# Fitting a nanobody to a Kocuria polyketide cyclase

The nanobody covers a surface of helices, strands and loops on a polyketide cyclase from Kocuria. Aromatic side chains share this surface with acidic and small polar ones.

Target sequence: MTAQPTGRLDPAGHLVLSRTLPAPLEELWAAVTDPGRLGRWYGTWSGDPSSGRVGVLMTAEGADRPEPVLLRRCAPPRHLAVTLGTTADAWRVDLDLEDGDGTTVVRLTHRYPAAGDLDSVGPGWEYYLDRMVAAESGRDPDELDFARDYHPAMAQYYRALADELHARG

Starting nanobody: QVQLQESGGGLVQAGGSLRLSCAASGTIDDINITGWYRQAPGKERELVAGISFIGRRNYADSVKSRFTISRDNAKNTVYLQMNSLKPEDTAVYYCAAREYGERRPSYWGQGTQVTVSS

This is the structural model for those sequences.
Amino acid sequence: MTAQPTGRLDPAGHLVLSRTLPAPLEELWAAVTDPGRLGRWYGTWSGDPSSGRVGVLMTAEGADRPEPVLLRRCAPPRHLAVTLGTTADAWRVDLDLEDGDGTTVVRLTHRYPAAGDLDSVGPGWEYYLDRMVAAESGRDPDELDFARDYHPAMAQYYRALADELHARG
Amino acid sequence: QVQLQESGGGLVQAGGSLRLSCAASGTIDDINITGWYRQAPGKERELVAGISFIGRRNYADSVKSRFTISRDNAKNTVYLQMNSLKPEDTAVYYCAAREYGERRPSYWGQGTQVTVSS
Repeated sequence: MTAQPTGRLDPAGHLVLSRTLPAPLEELWAAVTDPGRLGRWYGTWSGDPSSGRVGVLMTAEGADRPEPVLLRRCAPPRHLAVTLGTTADAWRVDLDLEDGDGTTVVRLTHRYPAAGDLDSVGPGWEYYLDRMVAAESGRDPDELDFARDYHPAMAQYYRALADELHARG
Repeated sequence: QVQLQESGGGLVQAGGSLRLSCAASGTIDDINITGWYRQAPGKERELVAGISFIGRRNYADSVKSRFTISRDNAKNTVYLQMNSLKPEDTAVYYCAAREYGERRPSYWGQGTQVTVSS
């Protein structure tokens, strides 16, 4: 199936994306928080989480050094809030896990995205969430092709969200 | 083949601002402009500001809060806004790009000179 954009703006202007997986809450919490598991789809992290900061190496993006991630809140097994970077343009991202009847919803909230960034940020999160789904389903996340299926393929959808965000303004 | 064209360099007094542009042309389907590097005489080329294919930004400590990188995907152009310039920022500035999935840039512009006078 060709990937389709799923991101939406919430009433406060956050970008929200979700995936539903047929897996227990605790398994998906591990997929997001365990260094080996996260490294399969997002990036390997290191450091001491009790310090409030870890480093994440984003190898799918060609990064050659870890980037700082600030841990704003961690409420296992349901909520993780992070800041990706240390500058004024750093991204604030929340992950929320909700269990249902034999499934778990992983919801990603990118808070207050810059409208001019949405046509990159949106496809980027679609890609990484699809990598998570692949990893947790026993498929190879590296079979996903960003240039073919995500950007520029989804850019027009996310530019429309950027226009909506501007209009709310 | 990919070509990168820098513009916007020049002579400016300390405390001033410049805006650099890097436009990509040619066969660019799988190419990501990764950011800006600079090289002062007698020094190694260093990363100044980077932007990933999803838009994550990173900056050298020496330019944090003074420089801002941005991208316009419709124009295949990456910008570097340089504010509060110091004589130490004097260098040739290069934009760089790589093929999707590669770790290191393989395409470079010709460079644009930035000179900051005291």

Every structure and binding outcome here is computed, with no measured affinity behind it. Residues are numbered sequentially along each chain, not by an antibody scheme. Each step changes the template, meaning the best design so far.

## Step 1: G55A, R56M, Y100N

Binder Gly55 grazes target Trp91 and Ser120. Binder Arg56 lies against target Trp91 and forms a salt bridge with Glu67, while binder Tyr100 rests on target Phe146. Do these changes improve complementarity?

Result: No, predicted binding worsens sharply. The variant has no reliable pose, and the blame cannot be divided among three changes.

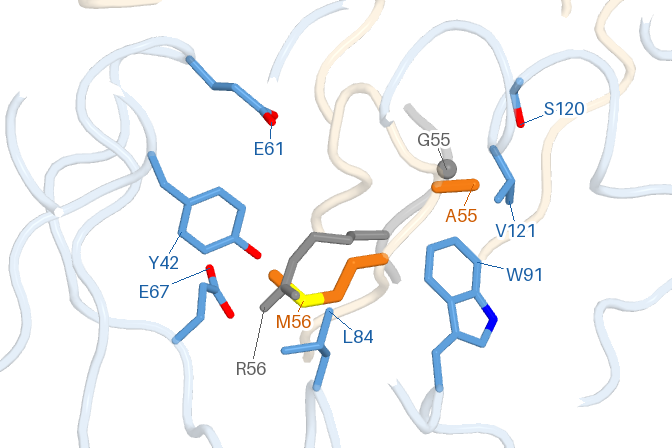
R56M and G55A near target Glu67, Trp91 and Ser120, with old side chains gray, new ones orange and target residues blue. Only one of the repeated predictions is pictured each time, with dashes for its possible hydrogen bonds; only those that persist from model to model count as bonds in the text.

## Step 2: S52R, F53N, R56S

In the binder's CDR2 loop, Ser52 hydrogen-bonds to target Glu61, Phe53 meets target Glu61, Tyr127 and Phe146, and Arg56 pairs with target Glu67. Does the variant retain, exceed or fall short of the template's binding?

Result: It is predicted to fall far short and cannot be placed with confidence. Lost aromatic packing and lost charge pairing may both contribute.

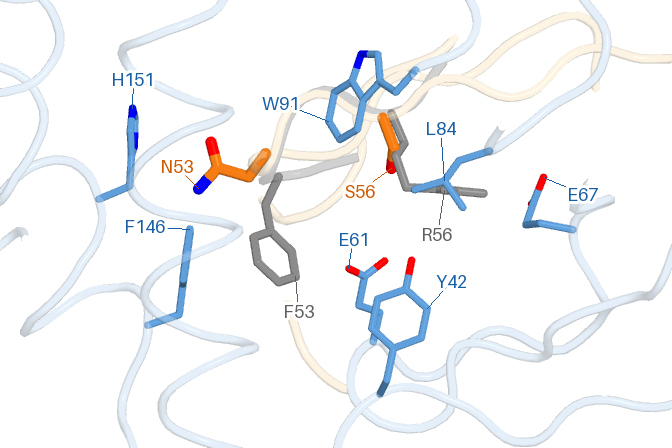
F53N and R56S near target Glu61, Glu67, Trp91 and Phe146.

## Step 3: R103T

Arg103, in the binder's CDR3, only brushes target Gly62 and Ala63. Is R103T a gain-of-affinity substitution?

Result: No, predicted affinity is about the same, and the template stays. Threonine settles against target Gly62, and the arginine appears dispensable.

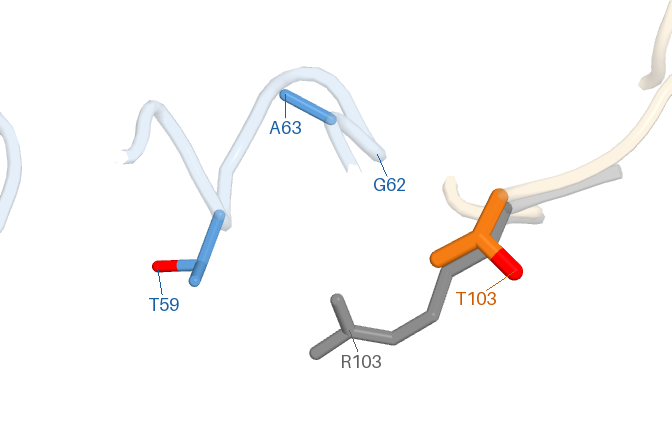
R103T beside target Gly62 and Ala63.

## Step 4: R56F

Binder Arg56 touches target Trp91 and pairs with Glu67. Does R56F improve the fit?

Result: No, modelled binding is much worse, with no dependable pose. A phenyl ring could pack against tryptophan but cannot balance glutamate's charge, which suggests that the salt bridge matters.

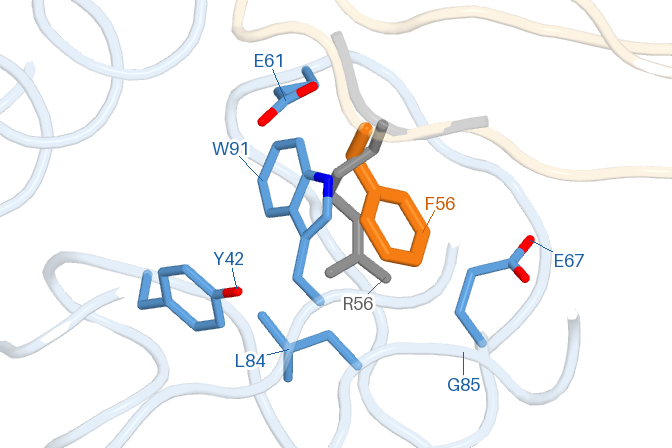
R56F near target Glu61, Glu67 and Trp91.

## Step 5: F53I

Binder Phe53 sits against target Glu61, Tyr127 and Phe146. Does F53I match, exceed or fall short of the template?

Result: It falls far short in predicted binding, and its placement is uncertain. Isoleucine is hydrophobic too, but its branched shape probably cannot replace a flat ring among the target's aromatics.

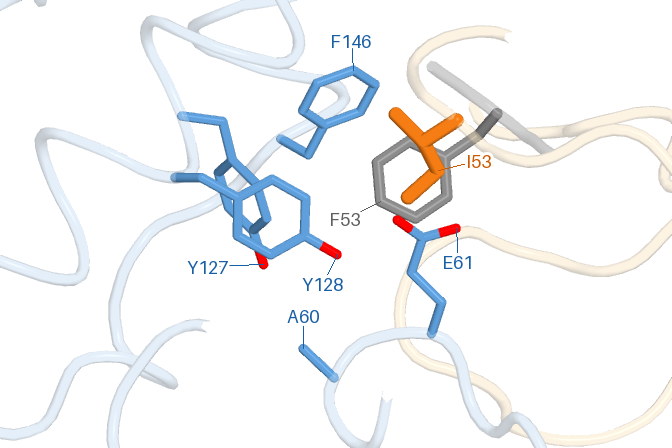
F53I near target Glu61, Tyr127 and Phe146.

## Step 6: R57L

Binder Arg57 forms salt bridges with target Asp89 and Asp117. Does R57L raise affinity?

Result: No, predicted affinity drops steeply, and no convincing pose emerges. The likely reason is that leucine offers these aspartates neither charge nor hydrogen bonds.

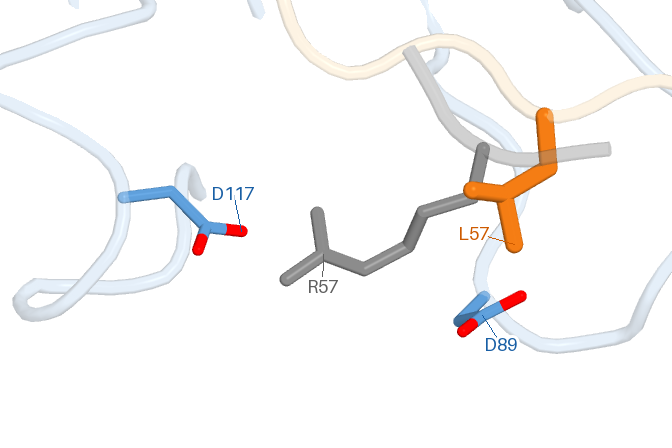
R57L beside target Asp89 and Asp117.

## Step 7: R56E, R57W, Y59R

Binder Arg56 pairs with target Glu67, and binder Arg57 with target Asp89 and Asp117. Binder Tyr59 touches target Thr87 and hydrogen-bonds to Asp89. Do these changes improve complementarity?

Result: No, computed binding worsens greatly, leaving the pose unresolved. Both bridging arginines are gone, and the new glutamate may repel target Glu67.

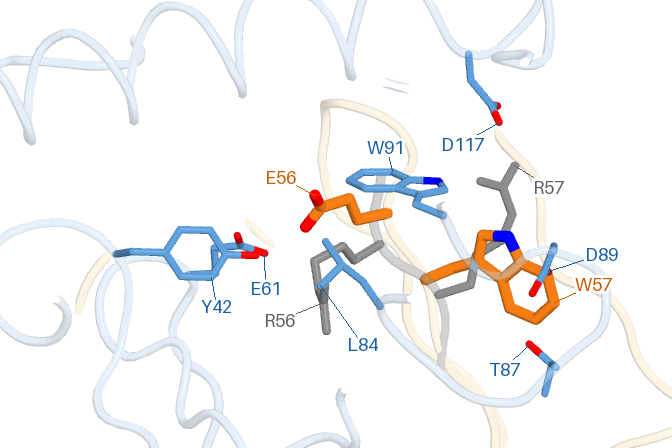
R56E and R57W, laid onto the template's pose, near target Asp89, Trp91 and Asp117.

## Step 8: D30G, R56Y, R57Q

Binder Asp30, in CDR1, skims target Ala147, while binder Arg56 and Arg57 hold their salt bridges. Does the variant keep, exceed or fall short of the template's binding?

Result: It is predicted to fall far short, without a trustworthy pose. Losing the arginines could account for this, so the effect of D30G is unknown.

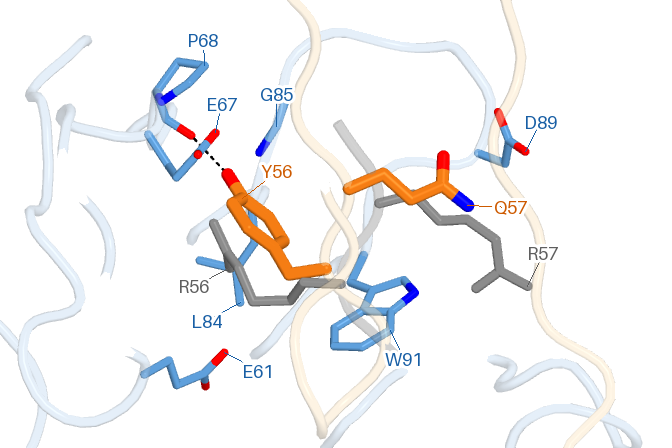
R56Y and R57Q near target Glu67, Asp89 and Trp91.

## Step 9: F53L, N58Q, Y59Q

On the binder, Phe53 contacts target Glu61, Tyr127 and Phe146, Asn58 just reaches target Glu67, and Tyr59 engages target Thr87 and Asp89. Do these changes gain affinity?

Result: No, they greatly reduce predicted affinity, and the pose is uncertain. Removing either aromatic ring may be responsible, though no change is isolated.

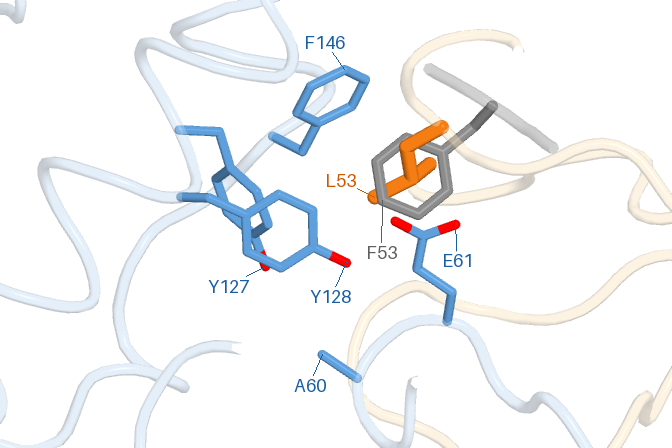
F53L near target Glu61, Tyr127 and Phe146.

## Step 10: I54M

Binder Ile54 nestles among target Glu61, Trp91, Gly124, Tyr128 and Phe146. Does I54M improve complementarity?

Result: Yes, predicted binding improves, and I54M enters the template. Methionine keeps target Trp91, Gly124 and Tyr128, trades Glu61 and Phe146 for Trp125, and makes a backbone-to-backbone hydrogen bond with Val121. Binder Phe53 gains target Tyr128, although binder Ser52, Arg71 and Asn73 lose hydrogen bonds. The longer, flexible side chain probably fits this aromatic pocket better.

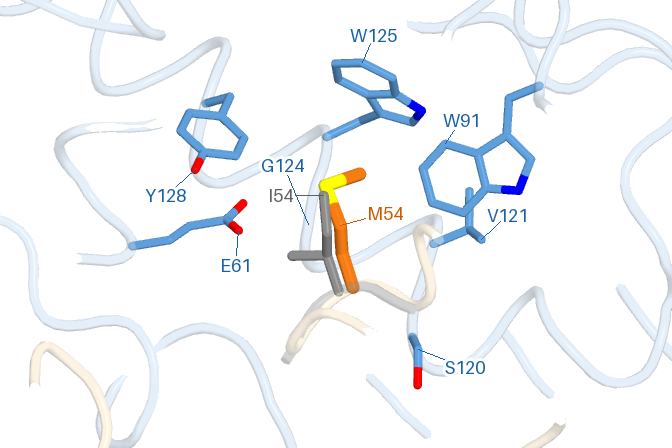
I54M among target Trp91, Val121, Gly124, Trp125 and Tyr128.

## Step 11: G55A, Y100W, R103T

On the binder, Gly55 lightly contacts target Trp91 and Ser120, Tyr100 rests on target Phe146 and Ala147, and Arg103 now lies against target Gly62. Does the variant retain, exceed or fall short of the template's binding?

Result: It is predicted to exceed it, and all three changes carry forward. Binder Ala55 meets target Asp117, and binder Thr103 meets target Asp64. Binder Trp100 spreads across target Ala60, Glu61, Tyr127 and Phe146 and hydrogen-bonds to the Ala60 backbone. Binder Arg71 and Asn73 recover their hydrogen bonds, while Phe53 loses some packing. The larger ring may help, but no single change can take the credit.

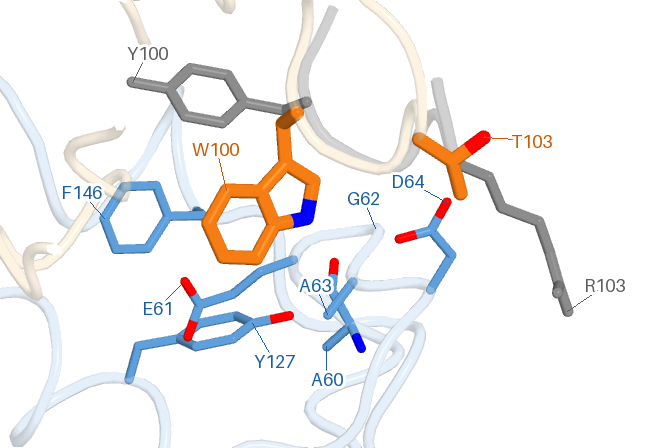
Y100W and R103T near target Ala60, Glu61, Asp64, Tyr127 and Phe146.

## Step 12: S52D

Binder Ser52 now makes only slight contact with target Glu61. Is S52D a gain-of-affinity substitution?

Result: No, it reduces predicted affinity. Aspartate puts a negative charge close to target Glu61, so repulsion is likely. Binder Arg56 also gains contact with target Met58 and loses its salt bridge to Glu67.

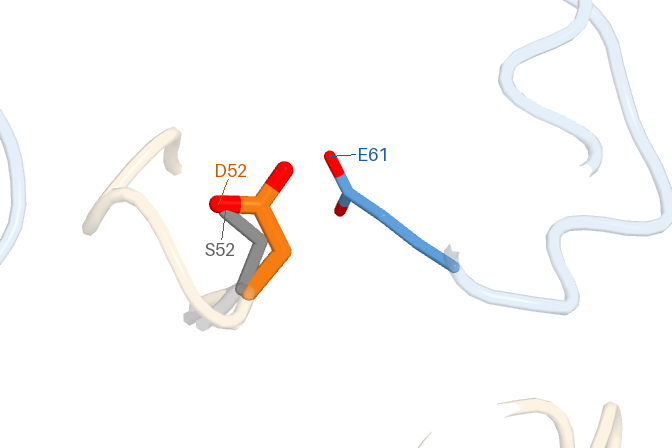
S52D beside target Glu61.

## Step 13: F53L, R56D, Y59W

In this template, binder Phe53 touches target Phe146, binder Arg56 engages target Glu67 and Trp91, and binder Tyr59 grazes target Thr87 and Asp89. Do these changes improve the fit?

Result: No, modelled binding is far worse, with no reliable placement. An aspartate facing target Glu67 is a plausible cause, as is the missing ring at position 53.

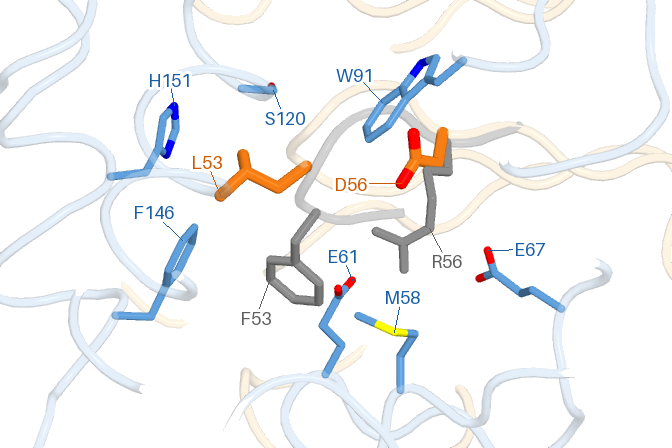
R56D and F53L, laid onto the template's pose, near target Glu67, Trp91 and Phe146.

## Step 14: E102K

Binder Glu102, in CDR3, hardly reaches target Glu61 and Gly62. Does E102K match, exceed or fall short of the template?

Result: It exceeds the template in predicted binding and is kept. Lysine only brushes target Gly62, so its direct contacts do not explain the gain, though a positive charge may suit this acidic region. Elsewhere, binder Asn32 gains a hydrogen bond to the target's Glu61 backbone, binder Phe53 regains target Glu61 and Tyr127, and binder Trp100 loses target Ala60.

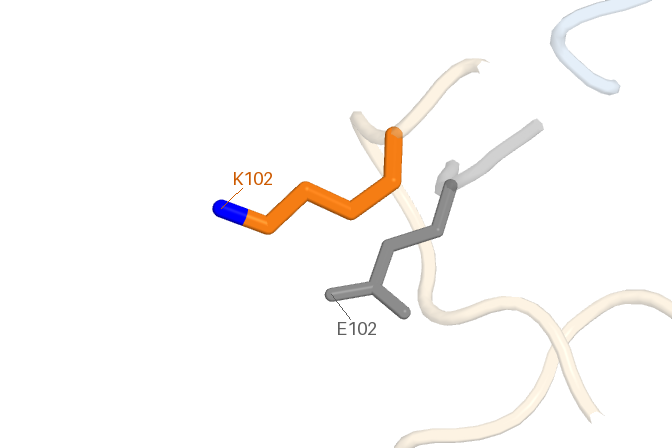
E102K, with no target residue near enough to draw.

## Step 15: F53W

Binder Phe53 lies against target Glu61, Tyr127, Tyr128 and Phe146. Does F53W raise affinity?

Result: No, predicted affinity falls sharply. Tryptophan keeps those partners, adds target Gly124 and hydrogen-bonds to Glu61, so the contacts do not explain the loss. The larger ring may strain the fit.

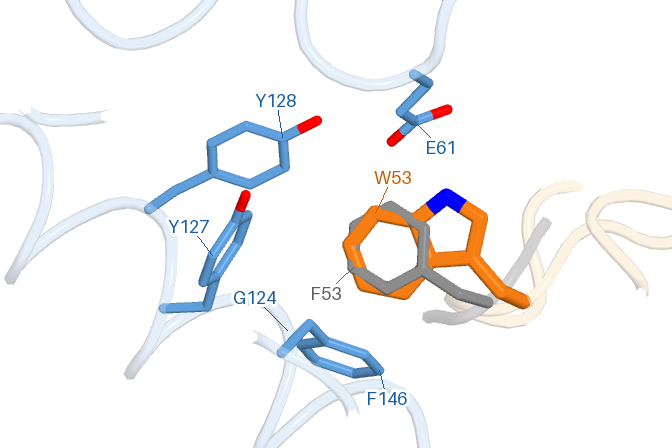
F53W among target Glu61, Gly124, Tyr127, Tyr128 and Phe146.

## Which design comes out best?

The best design carries I54M, G55A, Y100W, E102K and R103T. Its interface is modelled with confidence, and its predicted binding is far better than the starting nanobody's.

Final sequence: QVQLQESGGGLVQAGGSLRLSCAASGTIDDINITGWYRQAPGKERELVAGISFMARRNYADSVKSRFTISRDNAKNTVYLQMNSLKPEDTAVYYCAAREWGKTRPSYWGQGTQVTVSS

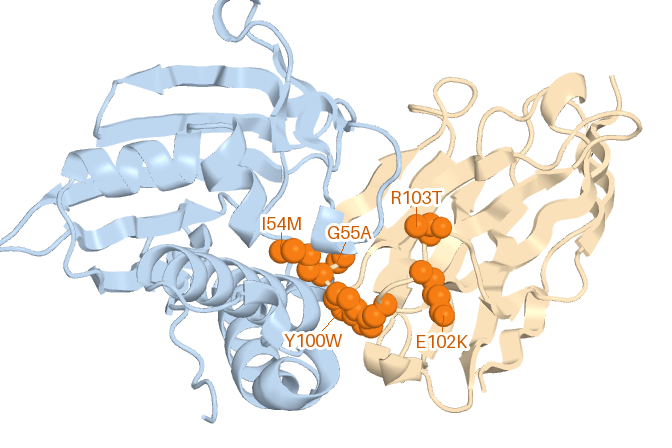
The final complex, with the target pale blue, the binder pale orange and the changed side chains as orange spheres.

## What does this target want from a binder?

The predictions favor an interface built around CDR2. They call for arginine at binder position 56, pairing with target Glu61 and Glu67, and at 57, pairing with target Asp89 and Asp117. Against the target's aromatics, they prefer phenylalanine at 53 and methionine over isoleucine at 54.

Binder Ala55, Trp100 and Thr103 are favored as a set, and lysine is preferred to glutamate at 102. Binder Asn32, Tyr59, Lys64, Arg71, Asn73 and Arg98 supply modelled hydrogen bonds, though none is tested alone.

The predictions argue against replacing either CDR2 arginine, placing acidic side chains near target Glu61, and exchanging binder Phe53 for an aliphatic side chain or a bulkier ring.